Biochemist: An arginine in a target loop meets several binder side chains at once. What are the molecules?

The target, a 4Fe-4S dicluster domain-containing protein from Bacillota: MDIKQEKPLTEKTEKPHPLSAMPKSKHIVVDTEACGGCLTCEFACSARHFEGVCNADYSAIQIGADMLDYHFDAAVCRQCRSASCVAVCKKGALKFDEHTGARYVDKELCIGCGLCVKACPFSDEKNPLIRRVRIGKKQVIVKCDLCHGFEDGPLCIKICPKQAVSLK

The starting nanobody, numbered sequentially: EVQLVESGGGLVQAGGSLRLSCAASGFTSSKYEMYWYRQAPGKEREWVAAIPIKGIPQYADSVKGRFTISRDNSKNTVYLQMNSLKPEDTAVYYCNVEEYTKSQDEIDYWGQGTQVTVSS

The predicted pose of the binder on its target:
């Protein structure tokens, strides 16, 4: 019986918040040279997370086009170590999935205040990695969660006809 | 060529203070985040503090309230002010920089470390 160098977190002590250990996490990347701009990934993301609704505004992955250069851009949360979105959330709604490494939004705790959207250093109007979207009367935070809660993993990877989407 | 130069380590009595510096140069991007890690003898490297590009600095529970991370963007330098030092803070302290590029990649850089020894 070999004891790991850290004390077991499952014993008498309270578990530290997972992001206090600053884990490195894989994240969705798009090979923009391979991408054809079909938006299949956006509609798959929307449909999976919003009960079959196919609306690009509900997709966590966002494909943009610069048609002057025939260039496609991709905006998707990087599951970053600093996780400023978690740090500013006053409701504890942003959580860590230990299996996938995703920082995901607990919709039952989230009030839609948008502090996390403003705090993200990589997200802006041109590169929207995390967004607040109105759906009916509710404000919803849309952010890639590596398909938290789905055992078959990220759908955007599986559905891309150019195989341009991967987990890095 | 990316370079990280830590300084400010040394020997200090328990209860004392030290200020570590990490000067960073050679980056091709303006979007990078800076971290402090430490490694005590016989232990795995552990995270100590992070300062994001924007937002609130973050700390490991073991140093919260005693350590303060700060950043001088004009000098590309991050600081770790360590107060109320304890013998268990004895470790090699490493600066770590994560650079974010347009290719959706991040690149990690590590300094060589600076020794901090806290005597009782």
């Amino acid at each position: 019986m070999d004891i790991k160098q850290e004390k077991p977190l499952t014993e008498k002590t309270e578990k530290p918040h997972p992001l206090s250990a600053m884990p490195k996490s894989k994240h969705i990347v798009v090979d923009t040279e391979a991408c054809g701009g079909c938006l299949t990934c956006e509609f798959a993301c929307s449909a999976r997370h919003f009960e079959g609704v196919c609306n690009a505004d509900y997709s966590a992955i966002q494909i943009g086009a610069d048609m002057l250069d025939y260039h496609f851009d991709a905006a998707v949360c990087r599951q970053c170590r600093s996780a400023s979105c978690v740090a500013v959330c006053k409701k504890g709604a942003l959580k860590f999935d230990e299996h996938t490494g995703a920082r995901y939004v607990d919709k039952e705790l989230c009030i839609g205040c948008g502090l996390c959207v403003k705090a993200c250093p990589f997200s802006d109007e041109k590169n929207p990695l995390i967004r607040r979207v109105r759906i009916g009367k509710k404000q919803v935070i849309v952010k890639c969660d590596l398909c938290h809660g789905f055992e078959d993993g990220p759908l955007c990877i599986k559905i891309c006809p150019k195989q341009a989407v991967s987990l890095k | 060529e990316v370079q990280l130069v830590e300084s400010g380590g040394g020997l200090v009595q328990a209860g004392g203070s030290l200020r570590l510096s990490c000067a960073a140069s050679g980056f091709t991007s303006s979007k990078y985040e800076m971290y402090w890690y430490r490694q005590a003898p016989g232990k795995e490297r552990e995270w100590v503090a992070a300062i994001p590009i924007k937002g609130i600095p973050q700390y490991a529970d073991s140093v919260k309230g005693r350590f303060t991370i700060s950043r001088d963007n004009s000098k590309n330098t991050v600081y770790l002010q360590m107060n109320s030092l304890k013998p268990e803070d004895t470790a090699v302290y490493y600066c770590n920089v994560e650079e974010y590029t347009k290719s959706q990649d991040e690149i990690d850089y590590w300094g060589q470390g600076t020794q901090v020894t806290v005597s009782s």

Structural biologist: That is target R81, met by binder Y35, Y37, N96, E98 and D108. Every structure and binding effect here is computed, not measured. Each mutant builds on, and is compared with, the best design so far, the reference.

Biochemist: N96→L/E106→D/D108→W would impair predicted recognition. True?

Structural biologist: True, severely. In CDR3, N96 hydrogen-bonds to target R81, D108 forms salt bridges with K24 and R81, and E106 grazes H27. No reliable pose emerges, perhaps because hydrophobic replacements leave those positive charges poorly partnered.

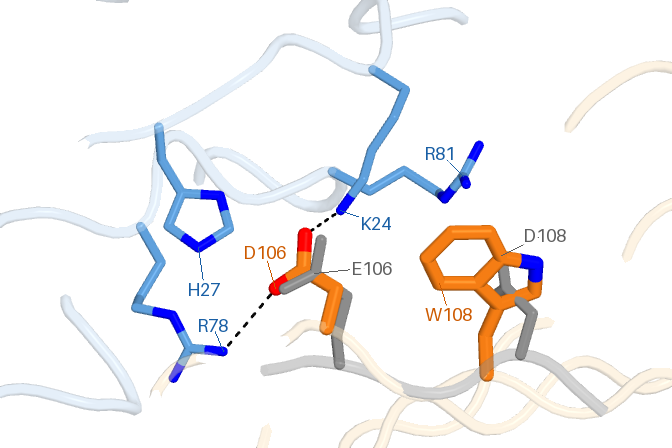
E106→D and D108→W near target K24, H27, R78 and R81, with old side chains gray, new ones orange and target residues blue. The close-ups each come from a single predicted structure, whose polar contacts are dashed; a bond that most other predictions lack is treated as absent in the text.

Biochemist: Does E33→I/N96→Y/Q104→W at least match the reference?

Structural biologist: No, it is predicted to fall far short, with no dependable placement. The original side chains hydrogen-bond to target S82, R81 and the V30 backbone, respectively; larger or greasier replacements may not preserve that.

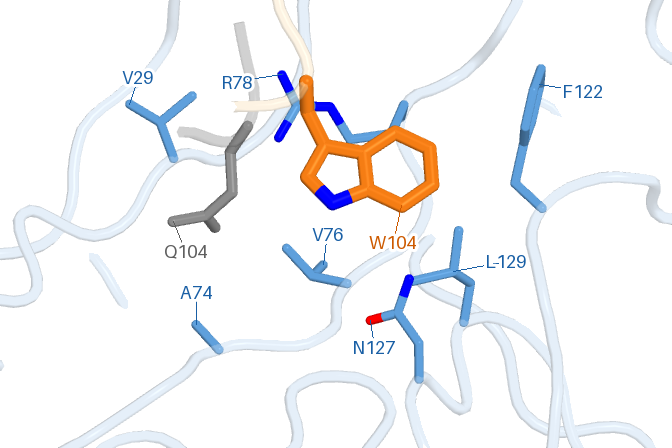
Q104→W near target V29, A74, V76 and R78.

Biochemist: Is Q58→F/E98→D better, worse or tied?

Structural biologist: Much worse in the prediction, and its pose is uncertain. Phenylalanine cannot make Q58's hydrogen bond to the target S82 backbone, and aspartate may be too short for E98's salt bridges with K24 and R81.

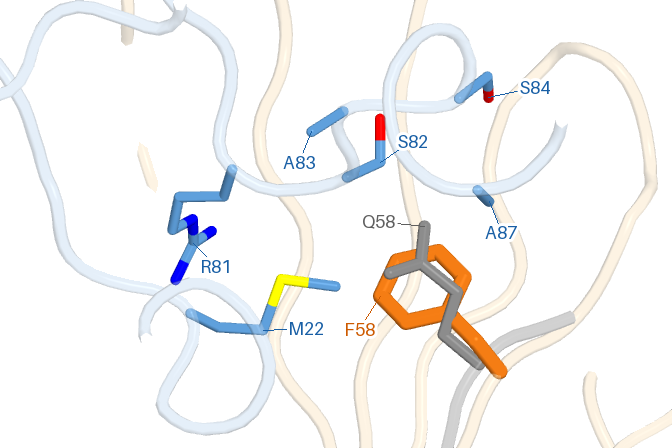
Q58→F near target M22 and S82, overlaid on the reference pose.

Biochemist: What happens to affinity with Y35→K/K54→I/D105→W?

Structural biologist: Predicted affinity plunges, leaving no trustworthy pose. Y35 lies against target R81, which a lysine might repel. Isoleucine cannot supply K54's hydrogen bonds to the K118 and C120 backbone, nor tryptophan D105's salt bridge to K168.

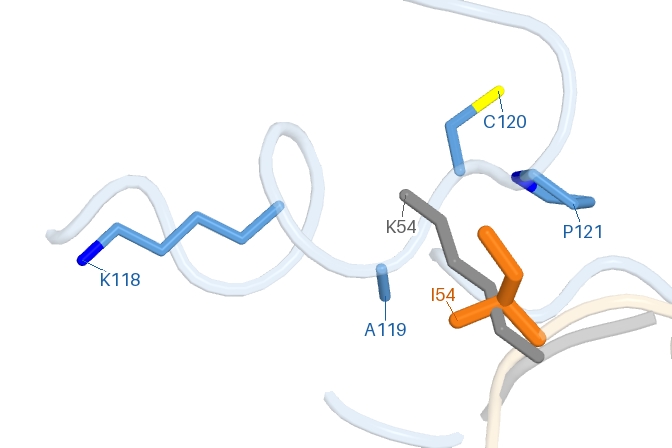
K54→I near target K118, C120 and P121, overlaid on the reference pose.

Biochemist: E33→H/P52→D/D108→E would impair predicted recognition. True?

Structural biologist: Not true; it improves, and this becomes the reference. In CDR1, H33 rests against target S82 and F122, giving up glutamate's hydrogen bond. In CDR2, D52 hydrogen-bonds to S84, which proline only brushed. E108 keeps both salt bridges, although E98 loses target K24. The new bond may help, but no mutation is tested alone.

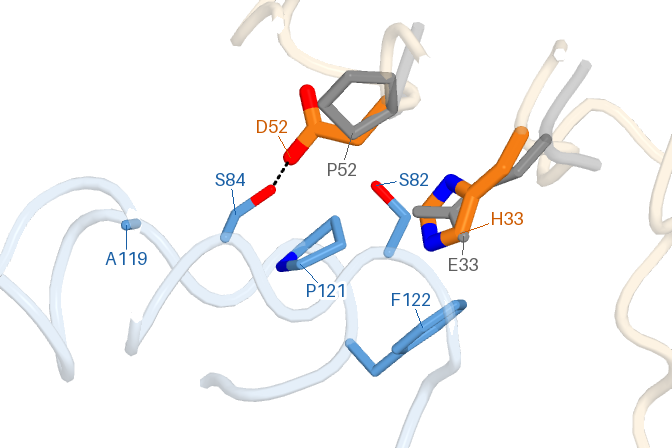
E33→H and P52→D near target S82, S84 and F122.

Biochemist: Does Y35→Q/D52→N hold up against the new reference?

Structural biologist: No, it falls far below in the prediction and finds no convincing pose. Y35's ring covers target R81 and S82, which glutamine probably does poorly, and neutral asparagine may be a weaker partner for S84.

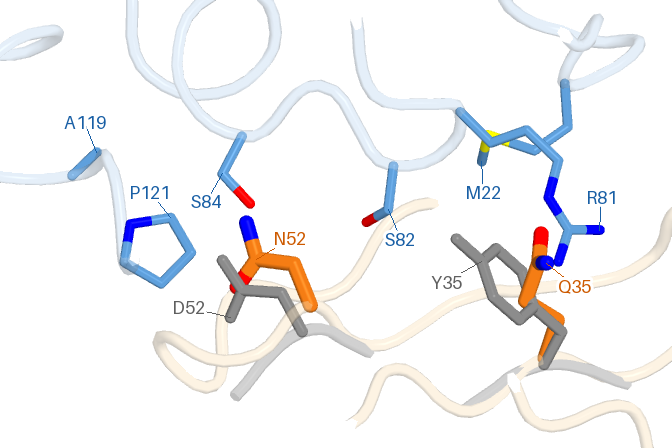
Y35→Q and D52→N near target R81, S82 and S84, overlaid on the reference pose.

Biochemist: Better, worse or tied for I53→V/N96→T?

Structural biologist: Predicted worse. Valine keeps target P121 but loses F122, threonine gives up the hydrogen bond to R81, and binder E108 loses target K24. Both replacements may lack reach.

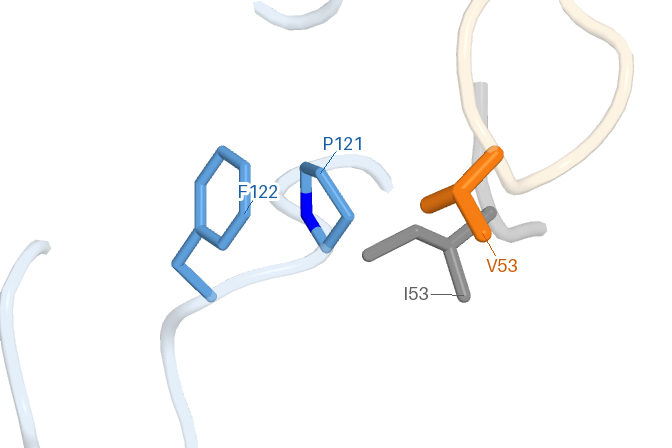
I53→V near target P121 and F122.

Biochemist: How does affinity respond to K31→I/E106→R?

Structural biologist: Predicted affinity rises, so both mutations carry forward. R106 keeps glutamate's hydrogen bond to target H27, lies against that residue, and adds bonds to the S25 and R78 backbone, plausibly through its long reach and multiple donors. I31 loses lysine's contacts with target P121 and F122, as does binder I53, but binder Y32 now covers both.

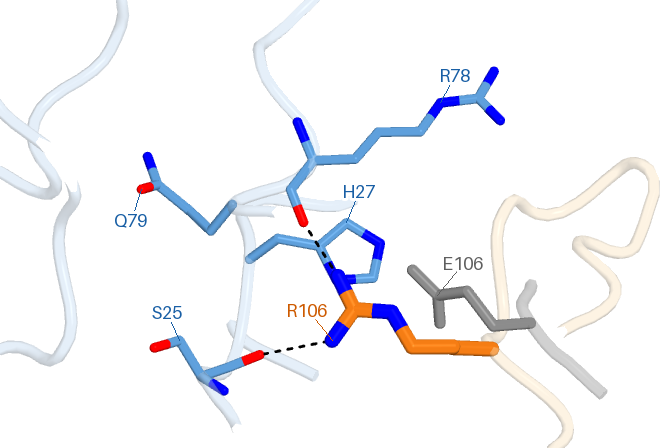
E106→R near target S25, H27 and R78.

Biochemist: A50→R/N96→Y would impair predicted recognition. True?

Structural biologist: True, heavily, and no pose is credible. A50 sits just beside target S82, where arginine may not fit, while tyrosine may crowd R81, N96's hydrogen-bond partner.

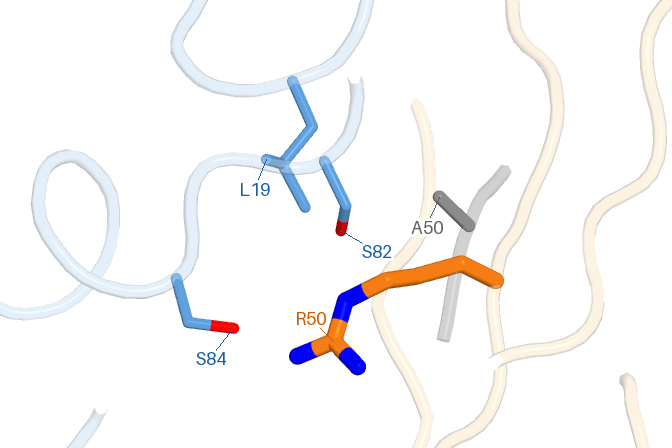
A50→R near target L19, S82 and S84.

Biochemist: Is Q58→V/R106→Q at least as good as the reference?

Structural biologist: No, it is predicted to fall short. V58 loses the hydrogen bond to the target S82 backbone, and Q106 loses arginine's bonds to S25, H27 and R78. Either loss could explain it.

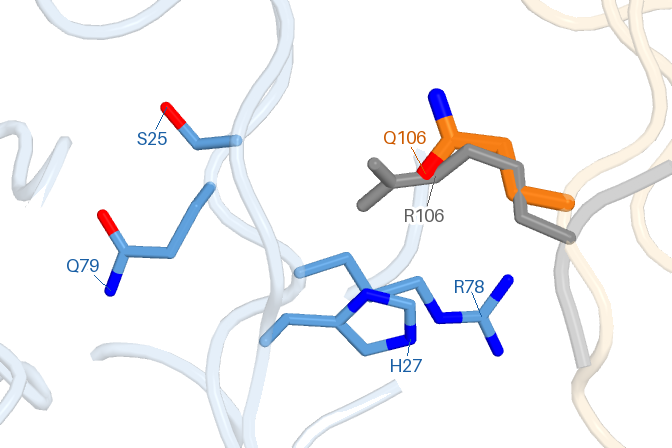
R106→Q near target S25, H27 and R78.

Biochemist: How would you rate Q104→N/E108→D?

Structural biologist: Far worse, as modelled. N104 trades contact with target V29 for hydrogen bonds to R78 and the I28 backbone. D108 holds R81 but loses K24, and binder K54 leaves target P121. New hydrogen bonds apparently need not mean a better interface.

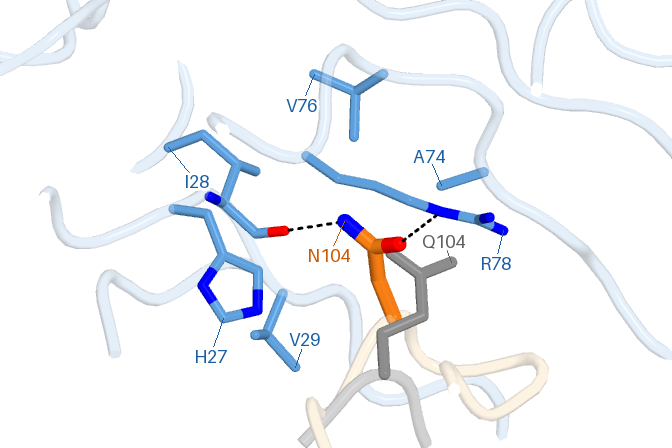
Q104→N near target H27, I28, V29 and R78.

Biochemist: What does E98→W/D105→T do to affinity?

Structural biologist: Predicted affinity drops sharply, with no reliable placement. Both mutations remove acids paired with target bases, R81 and K168 respectively, which is the likely cost.

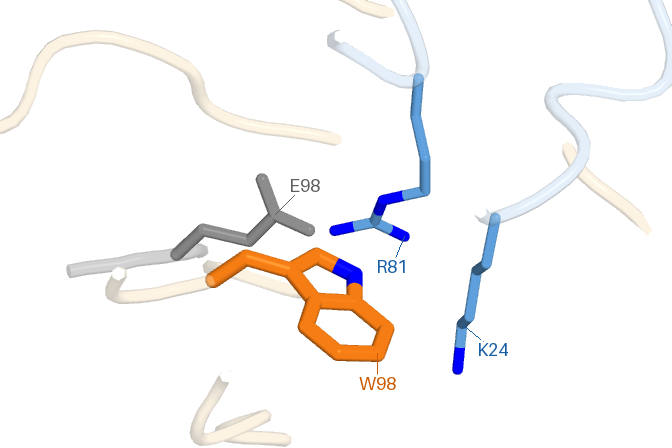
E98→W near target K24 and R81, overlaid on the reference pose.

Biochemist: I53→V/E108→Y would impair predicted recognition. True?

Structural biologist: True. V53 gains contact with target P121, so reach is no general explanation there. Y108 leans on R81 but forfeits the salt bridges to it and K24, probably the greater loss.

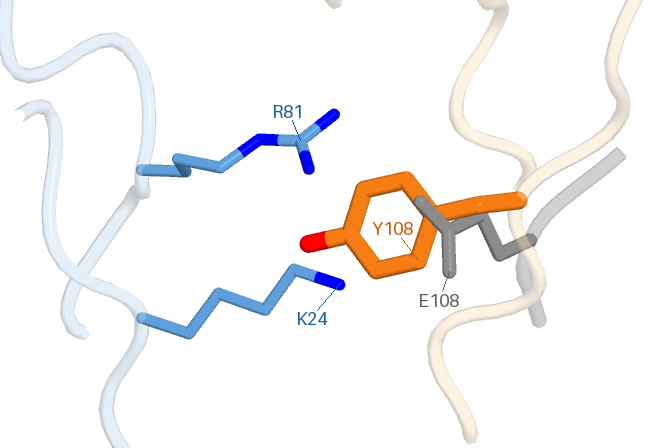
E108→Y near target K24 and R81.

Biochemist: Does H33→Y/Q58→W reach the reference's level?

Structural biologist: No, it is predicted to miss by far. Both rings touch more of the target, including A83 and S84, but position 58 loses its bond to the S82 backbone, and binder K54 loses target C120 and P121. The bulk may displace CDR2.

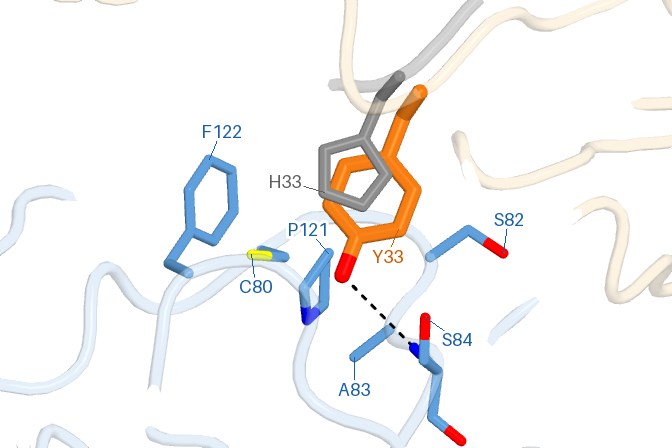
H33→Y near target C80, A83, S84 and F122.

Biochemist: Is I56→N/D105→E better, worse or tied?

Structural biologist: Better in the prediction, making it the reference. N56 gives up isoleucine's packing against target V88 and A119, while E105 keeps the K168 salt bridge. Those contacts don't explain the gain. It may arise elsewhere: binder Y32 and K54 now hydrogen-bond to target E125 and S123, and binder I53 rests on target P121.

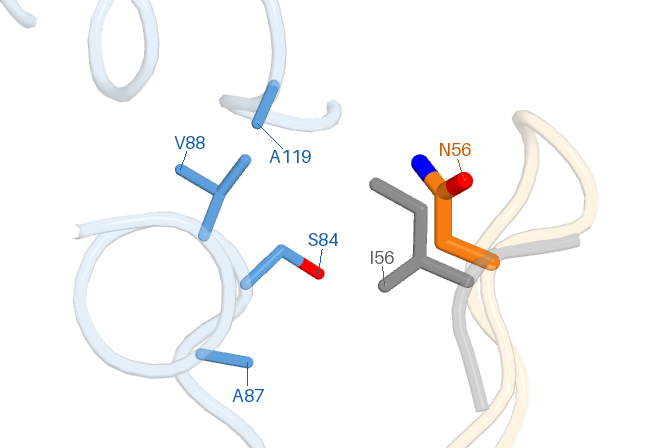
I56→N near target S84, V88 and A119.

Biochemist: Where does affinity go with H33→N/E105→D/E108→D?

Structural biologist: Steeply down, by prediction. The shorter acids keep their salt bridges, but N33 loses histidine's contact with target C80 and its bond to the S82 backbone. The bonds to target E125 and S123 also vanish. Losing the ring may matter, though the mutations cannot be separated.

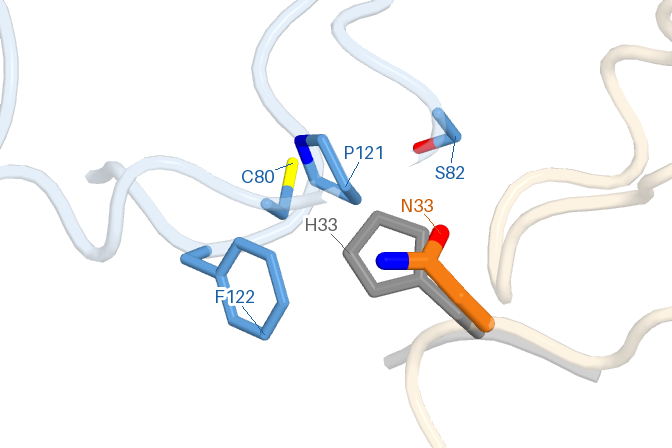
H33→N near target C80, S82, P121 and F122.

Biochemist: Which design is best overall?

Structural biologist: The one carrying K31→I/E33→H/P52→D/I56→N/D105→E/E106→R/D108→E, predicted to be far better than the start, with a confidently modelled interface.

Its sequence: EVQLVESGGGLVQAGGSLRLSCAASGFTSSIYHMYWYRQAPGKEREWVAAIDIKGNPQYADSVKGRFTISRDNSKNTVYLQMNSLKPEDTAVYYCNVEEYTKSQERIEYWGQGTQVTVSS

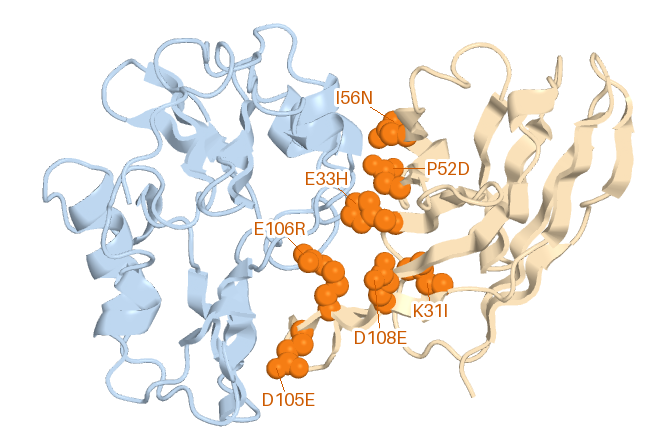
The final complex, with the target pale blue, the binder pale orange and side chains differing from the start as orange spheres.

Biochemist: What does this target want from a binder?

Structural biologist: The predictions favor surrounding target R81 with a ring at binder position 35, hydrogen-bond partners Y37 and N96, and glutamates at 98 and 108, the latter also reaching target K24. They favor an acid at 105 for target K168, and arginine at 106 for H27 and the nearby backbone.

Target S82 and S84 suit the binder's polar H33, Q58 and D52. Target P121 and F122 take packing from binder Y32, I53 and Y100, with binder K54 donating hydrogen bonds alongside.

Mutations always come in groups, so individual preferences remain inferences. Still, the predictions argue against removing the acids at 98, 105 and 108, replacing Y35 or N96, or putting bulky aromatics at 58 and 104, even where a larger ring adds contacts.